Engineer: A tryptophan, with another right beside it, stands out in a loop of this DUF7907 domain-containing protein from Dothideomycetidae.

The target: MHFSTIVSAFALAGTALAGINTTREYELRTLLKPGQEGKERFNDLWLVASHTGAGLNDGVFYSNRSYAAKGFENATNITQSDGQPFFNQLFDLGGTLPYDLYVQDVNFYAAWEPVRIDGGSGTGGFYMNSSGLQWNSAPSGPAGTDQFGGWLACEWWHGVPQLFAKWNYYDYENPSSCADIDLVPVYI

The starting minibinder: MRIFVTKDGKAIMVFDIDGDNKRIYLFRIDDNGEAHLQMEQEIKEKEIKKYINMFKSEFDDVVEIEE

The predicted pose of the binder on its target:
Amino acid sequence: MHFSTIVSAFALAGTALAGINTTREYELRTLLKPGQEGKERFNDLWLVASHTGAGLNDGVFYSNRSYAAKGFENATNITQSDGQPFFNQLFDLGGTLPYDLYVQDVNFYAAWEPVRIDGGSGTGGFYMNSSGLQWNSAPSGPAGTDQFGGWLACEWWHGVPQLFAKWNYYDYENPSSCADIDLVPVYI
Amino acid sequence: MRIFVTKDGKAIMVFDIDGDNKRIYLFRIDDNGEAHLQMEQEIKEKEIKKYINMFKSEFDDVVEIEE
């Protein structure tokens, strides 16, 4: 007599991970871009979500890695020219809901915008290269329409450096409180 | 001297521009109404508009106080 036991087990896959993916988390560290004398204080800092309200945080930088936000990638259906997806840059801040890296577009005439870490699913356009985390401001647009000019760390509102995104616009000279930095992933 | 405040009273940005050395000061106002210096730095005259734009990007309803 032949017995076949079919056990259908639906793993409750993704209930704890419905917006959080803990398998490839990383922390983002600053690397000061070369040629910036007197800016060494902006090097080797960790990106932290600094609370400003319910579900709202500013991206800031601390030297103490224990405060670093745990980031992860969330692939989108828009692909780069090499076939790799652009992703949402998300963070696991210890709850069940992700927070997204969000470049504000609130100052039409400024060369840079504040960067938030707010509750949400992401706005897309992020990718990794040899310099670390990058952002394409126009991931669905024609080649050459991306206006991302790099990341900026500035002494600012929180009494520690704060993250801004540069636009590739006029007036390339940074304020004296700022430095050009890369955001390098350090996998956990 | 130029002074910018947020409508909610949480933040104050001050430019000391009357002397040879131009300076910016940023204050956070806590829930008890006490001011905490967040940043102080020598700046260039040409940077003043950049800092105003940065402040207006961070906070809603920024006004300049007339002396």

What meets that loop?

Analyst: Binder strands and a helix surround the target's Trp156 and Trp157, and the helix also reaches its Trp112 and Glu173 to Ser177. All structures and outcomes here are computed, not measured.

Engineer: Substitutions are always in the binder, and their contacts on the target. Arg28 lies against Trp157; Lys50 touches Trp112, Pro175 and Glu173 and pairs with Asp171. Do arginine 28 to lysine and lysine 50 to serine weaken binding?

Analyst: Yes, it is predicted weaker, with no reliable pose to explain why. The start remains the baseline.

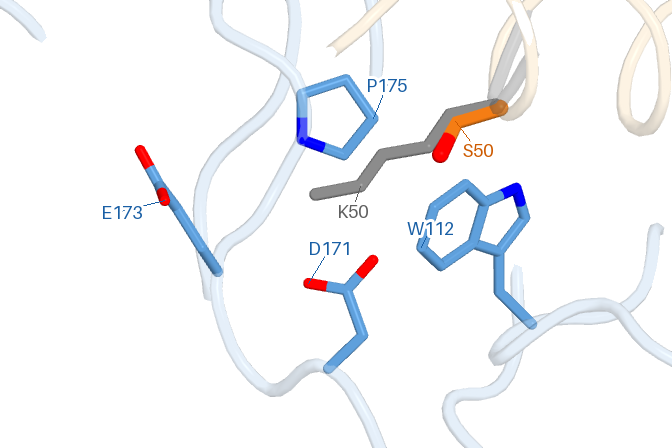
Lysine 50 to serine, overlaid on the earlier pose near Trp112 and Asp171, with old side chains gray, new ones orange and target residues blue. Each close-up shows one of several predicted models, with close polar atoms joined by dashes; a bond that most other predictions lack is treated as absent in the text.

Engineer: Take lysine 50 to serine with lysine 49 to leucine, where Lys49 has no steady contact. Is affinity gained or lost?

Analyst: Predicted affinity rises greatly, making this the baseline. Ser50 hydrogen-bonds to Trp112, and binder Tyr51 now packs there too; Leu49 makes no steady contact. A small residue may leave room at the ring, but the previous mutant also has serine, so the accompanying substitutions matter.

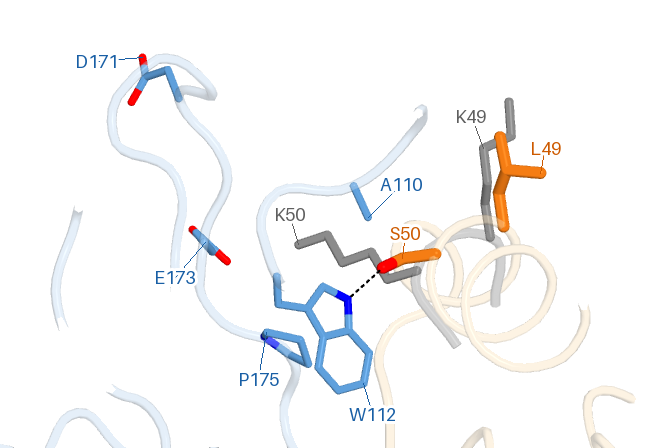
Lysine 50 to serine and lysine 49 to leucine, with Trp112 and Glu173.

Engineer: Gln41 rests on Ser176 and Ser177; Glu47 hydrogen-bonds to Ser176. Do glutamine 41 to glutamate and glutamate 47 to lysine reduce binding?

Analyst: Yes, sharply, in the prediction, and no pose is trustworthy. Lysine cannot accept hydrogen bonds as glutamate does, which may contribute.

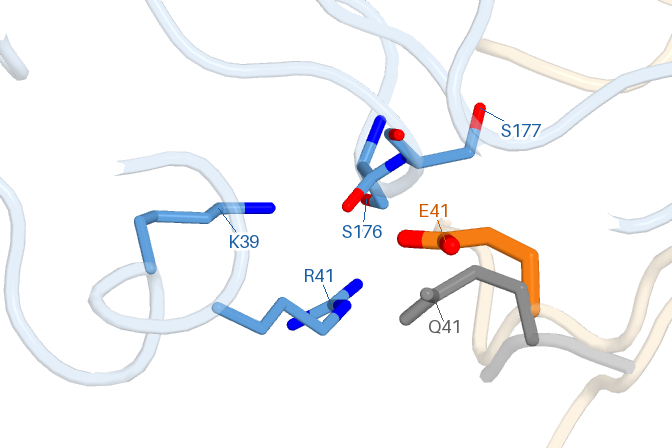
Glutamine 41 to glutamate, overlaid on the earlier pose near Ser176 and Ser177.

Engineer: Is arginine 28 to glutamate with serine 50 to glutamine worse than the baseline? Those residues touch Trp157 and Trp112, respectively.

Analyst: Yes, far worse, as modelled. Glu28 still meets Trp157. Gln50 bonds to Ala111's backbone and lies against Trp112 and Tyr172, while binder Tyr51 leaves Trp112, suggesting crowding.

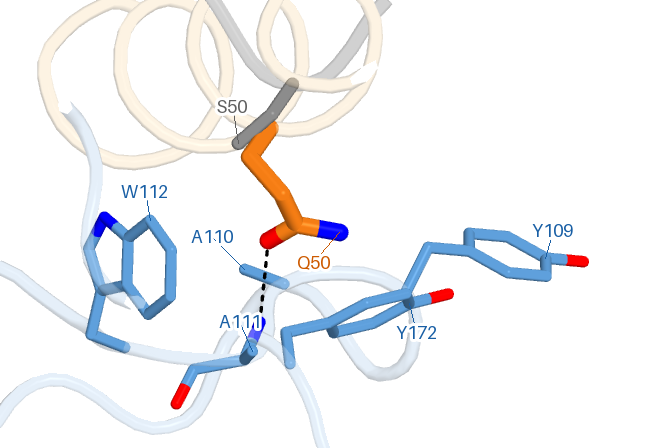
Serine 50 to glutamine, with Ala111, Trp112 and Tyr172.

Engineer: Tyr51 also hydrogen-bonds to Ser177. Is the effect of tyrosine 51 to phenylalanine, with arginine 28 to glutamate, positive, negative or null?

Analyst: Strongly negative by prediction, with no dependable pose. Phenylalanine lacks the hydroxyl for that bond, though Glu28 could also be responsible.

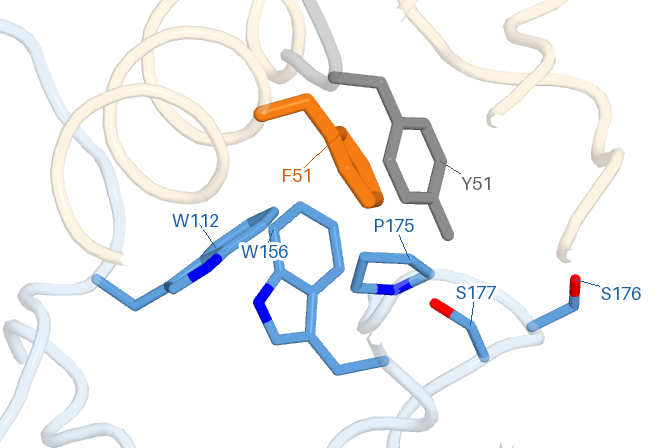
Tyrosine 51 to phenylalanine, with Trp112 and Ser177.

Engineer: Ser50 bonds to Trp112, and Asn53 leans on Tyr109. Do serine 50 to leucine and asparagine 53 to glycine raise, lower or preserve binding?

Analyst: They lower predicted binding greatly. Leu50 meets Ala110 and Trp112 without the hydrogen bond, and Gly53 only grazes Asn107. Glycine may also loosen the helix.

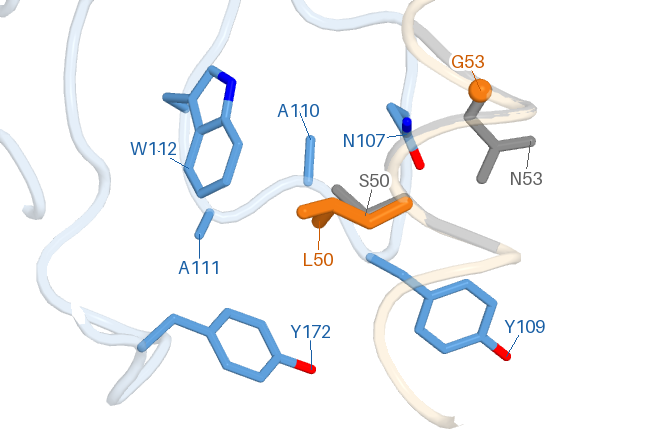
Serine 50 to leucine and asparagine 53 to glycine, with Tyr109 and Trp112, the old binder overlaid on the new pose.

Engineer: Gln41 and Glu47 both contact Ser176. Do glutamine 41 to phenylalanine and glutamate 47 to phenylalanine make a weaker binder?

Analyst: Yes, much weaker in the model. Phe41 reaches Trp156 and Ser177, and Phe47 reaches Trp112 and Pro175. That packing apparently cannot replace Glu47's hydrogen bonds and binder Lys46's lost salt bridge to Glu173.

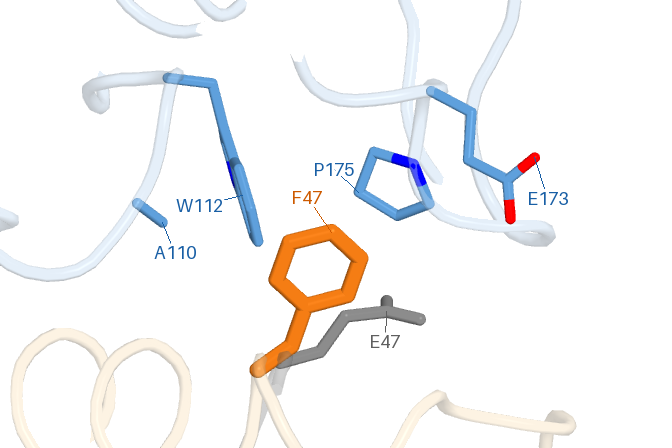
Glutamate 47 to phenylalanine, with Trp112 and Pro175, the old binder overlaid on the new pose.

Engineer: Ile43, in a loop, only brushes Glu47's partner Ser176. Does isoleucine 43 to leucine with glutamate 47 to tyrosine gain or lose affinity?

Analyst: It loses much of its predicted affinity. Leu43 has no lasting contact, and Tyr47 turns to Trp112, Tyr172 and Glu173's backbone. Again position 47 abandons Ser176, a plausible cost.

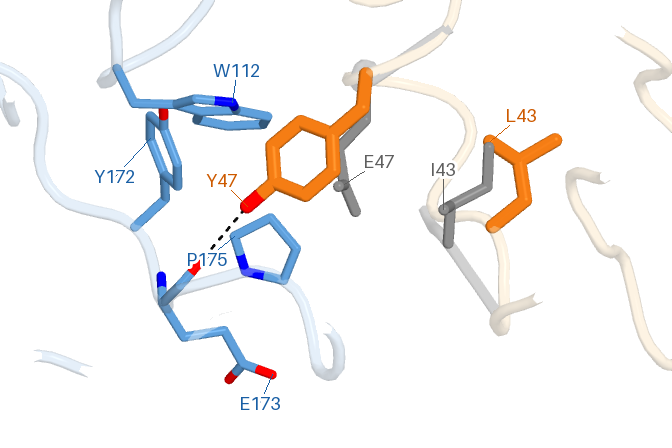
Glutamate 47 to tyrosine and isoleucine 43 to leucine, with Trp112 and Tyr172, the old binder overlaid on the new pose.

Engineer: Leu26 sits on a strand against Trp156 and Trp157; Lys46 pairs with Glu173. Do leucine 26 to arginine and lysine 46 to arginine reduce binding?

Analyst: Yes, a steep drop is predicted, and the pose is uncertain. Position 46 stays positive, so I suspect the charge placed against the rings.

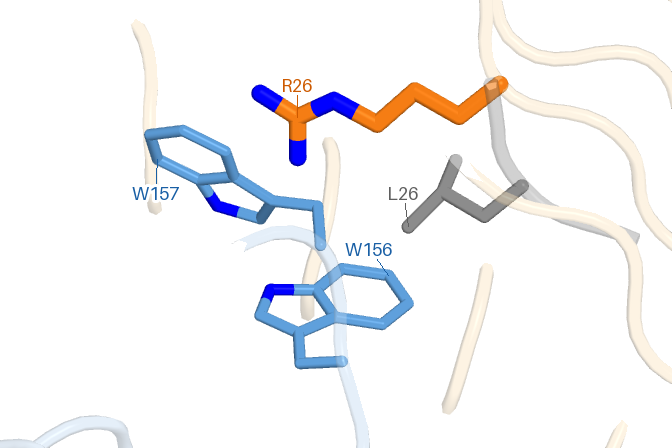
Leucine 26 to arginine, with Trp156 and Trp157.

Engineer: Phe55, on the helix, shares Trp156 with Leu26. Is leucine 26 to lysine with phenylalanine 55 to alanine worse than the baseline?

Analyst: Yes, computed to be far worse, with no settled pose. Both substitutions probably strip hydrophobic cover from Trp156.

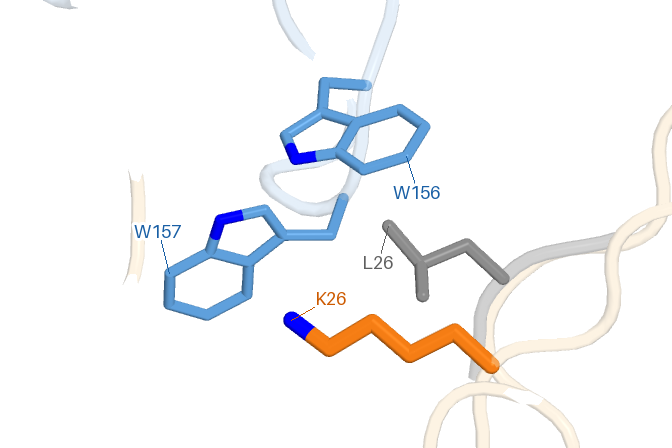
Leucine 26 to lysine, with Trp156 and Trp157.

Engineer: Gln38 touches Gly159 and, like Arg28, Trp157. Is the effect of arginine 28 to glutamate with glutamine 38 to serine positive, negative or null?

Analyst: The predicted effect is strongly negative. Glu28 keeps Trp157, but Ser38 hardly reaches the loop, perhaps being too short. Every mutant with Glu28 has fared poorly, though it never appears alone.

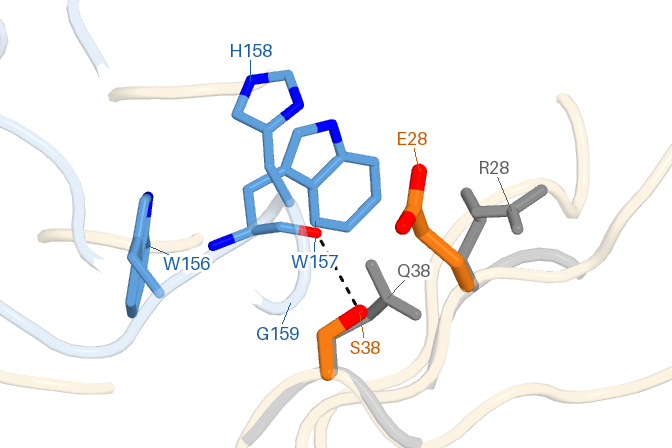
Glutamine 38 to serine and arginine 28 to glutamate, with Trp157 and Gly159.

Engineer: Phe59, in a loop, joins Leu26 against Trp157. Do leucine 26 to isoleucine and phenylalanine 59 to isoleucine raise, lower or preserve binding?

Analyst: They lower expected binding markedly, leaving no credible pose. Both stay hydrophobic, so shape or aromatic character probably matters too.

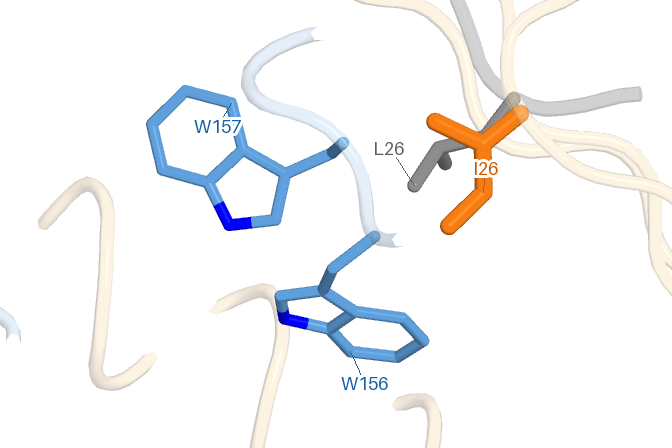
Leucine 26 to isoleucine, with Trp156 and Trp157.

Engineer: Gln38 lies on Trp157 and Gly159; Ile65 has no regular partner. Do glutamine 38 to threonine and isoleucine 65 to glutamate weaken binding?

Analyst: Yes, considerably, as predicted. Thr38 keeps both contacts and bonds to Trp156's backbone, while Glu65 stays clear. Binder Ser50 loses its bond to Trp112, but the contacts hardly explain so large a drop.

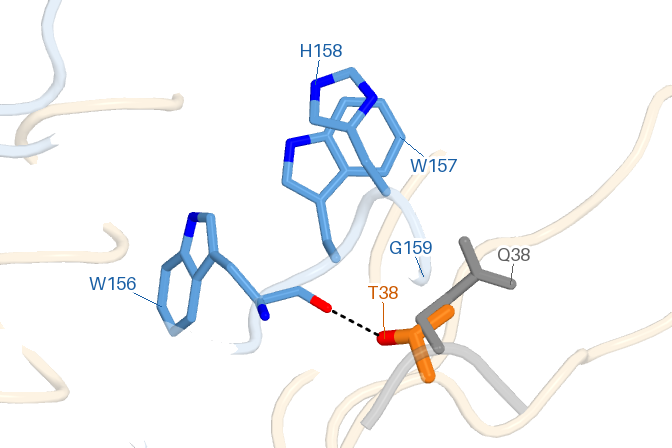
Glutamine 38 to threonine, with Trp156, Trp157 and Gly159.

Engineer: Ser57 touches Val106; Glu58 hydrogen-bonds to Trp156 near the target's Asp58. Does serine 57 to alanine with glutamate 58 to glutamine gain or lose affinity?

Analyst: It gains predicted affinity and becomes the baseline. Ala57 keeps Val106, while Gln58 retains the bond and adds packing on Trp157. The neutral amide plausibly relieves repulsion from Asp58, and alanine suits both a helix and a nonpolar neighbor, so either could help.

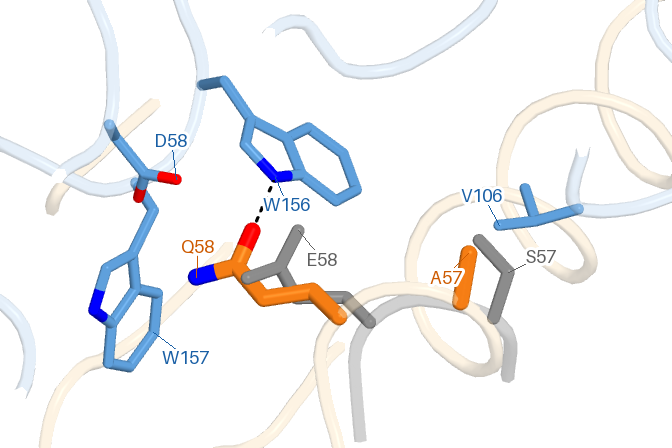
Glutamate 58 to glutamine and serine 57 to alanine, with the target's Asp58, Val106, Trp156 and Trp157.

Engineer: Ile43 still skims Ser176, while Glu47 bonds to it and touches Pro175. Do isoleucine 43 to lysine and glutamate 47 to arginine reduce binding?

Analyst: Yes, heavily by prediction, with no convincing pose. As with lysine at 47, a hydrogen-bond acceptor is lost, though Lys43 may share the blame.

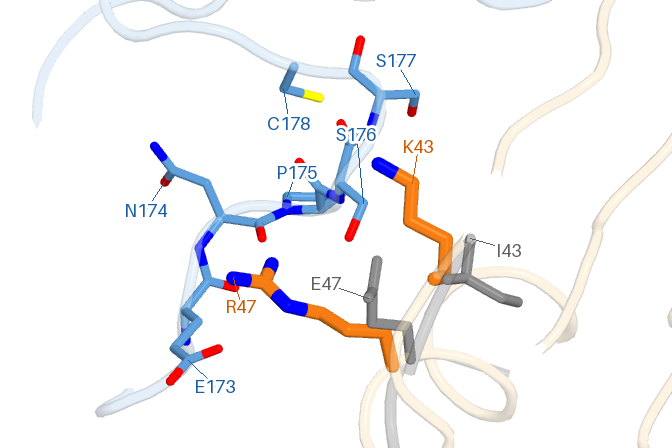
Glutamate 47 to arginine and isoleucine 43 to lysine, overlaid on the earlier pose near Pro175 and Ser176.

Engineer: Which design comes out best?

Analyst: The one carrying Leu49, Ser50, Ala57 and Gln58, predicted to bind far better than the start: MRIFVTKDGKAIMVFDIDGDNKRIYLFRIDDNGEAHLQMEQEIKEKEILSYINMFKAQFDDVVEIEE

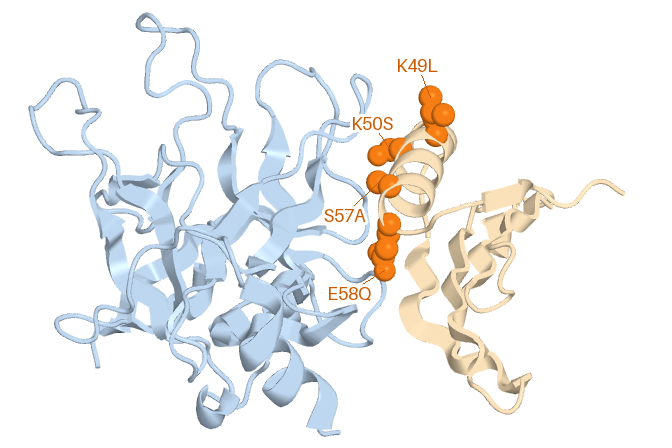
The final complex, target pale blue and binder pale orange, with side chains that differ from the start as orange spheres.

Engineer: What does this target want from a binder?

Analyst: The predictions favor hydrophobic cover for its Trp156 and Trp157 from binder Leu26, Met39, Met54, Phe55 and Phe59, flanked by the long side chains of Arg28 and Gln38. Its Ser176 and Ser177 suit hydrogen bonds from Glu47 and Tyr51, and its Glu173 suits positive charges at 44 and 46. Small residues fit at 50 and 57, beside Trp112 and Val106, and a neutral amide at 58.

Because substitutions come in pairs, single-position preferences remain inferences. The predictions argue against positive charge at 26, glutamate at 28, shorter side chains at 38, aromatic or positive residues at 47, and bulk at 50.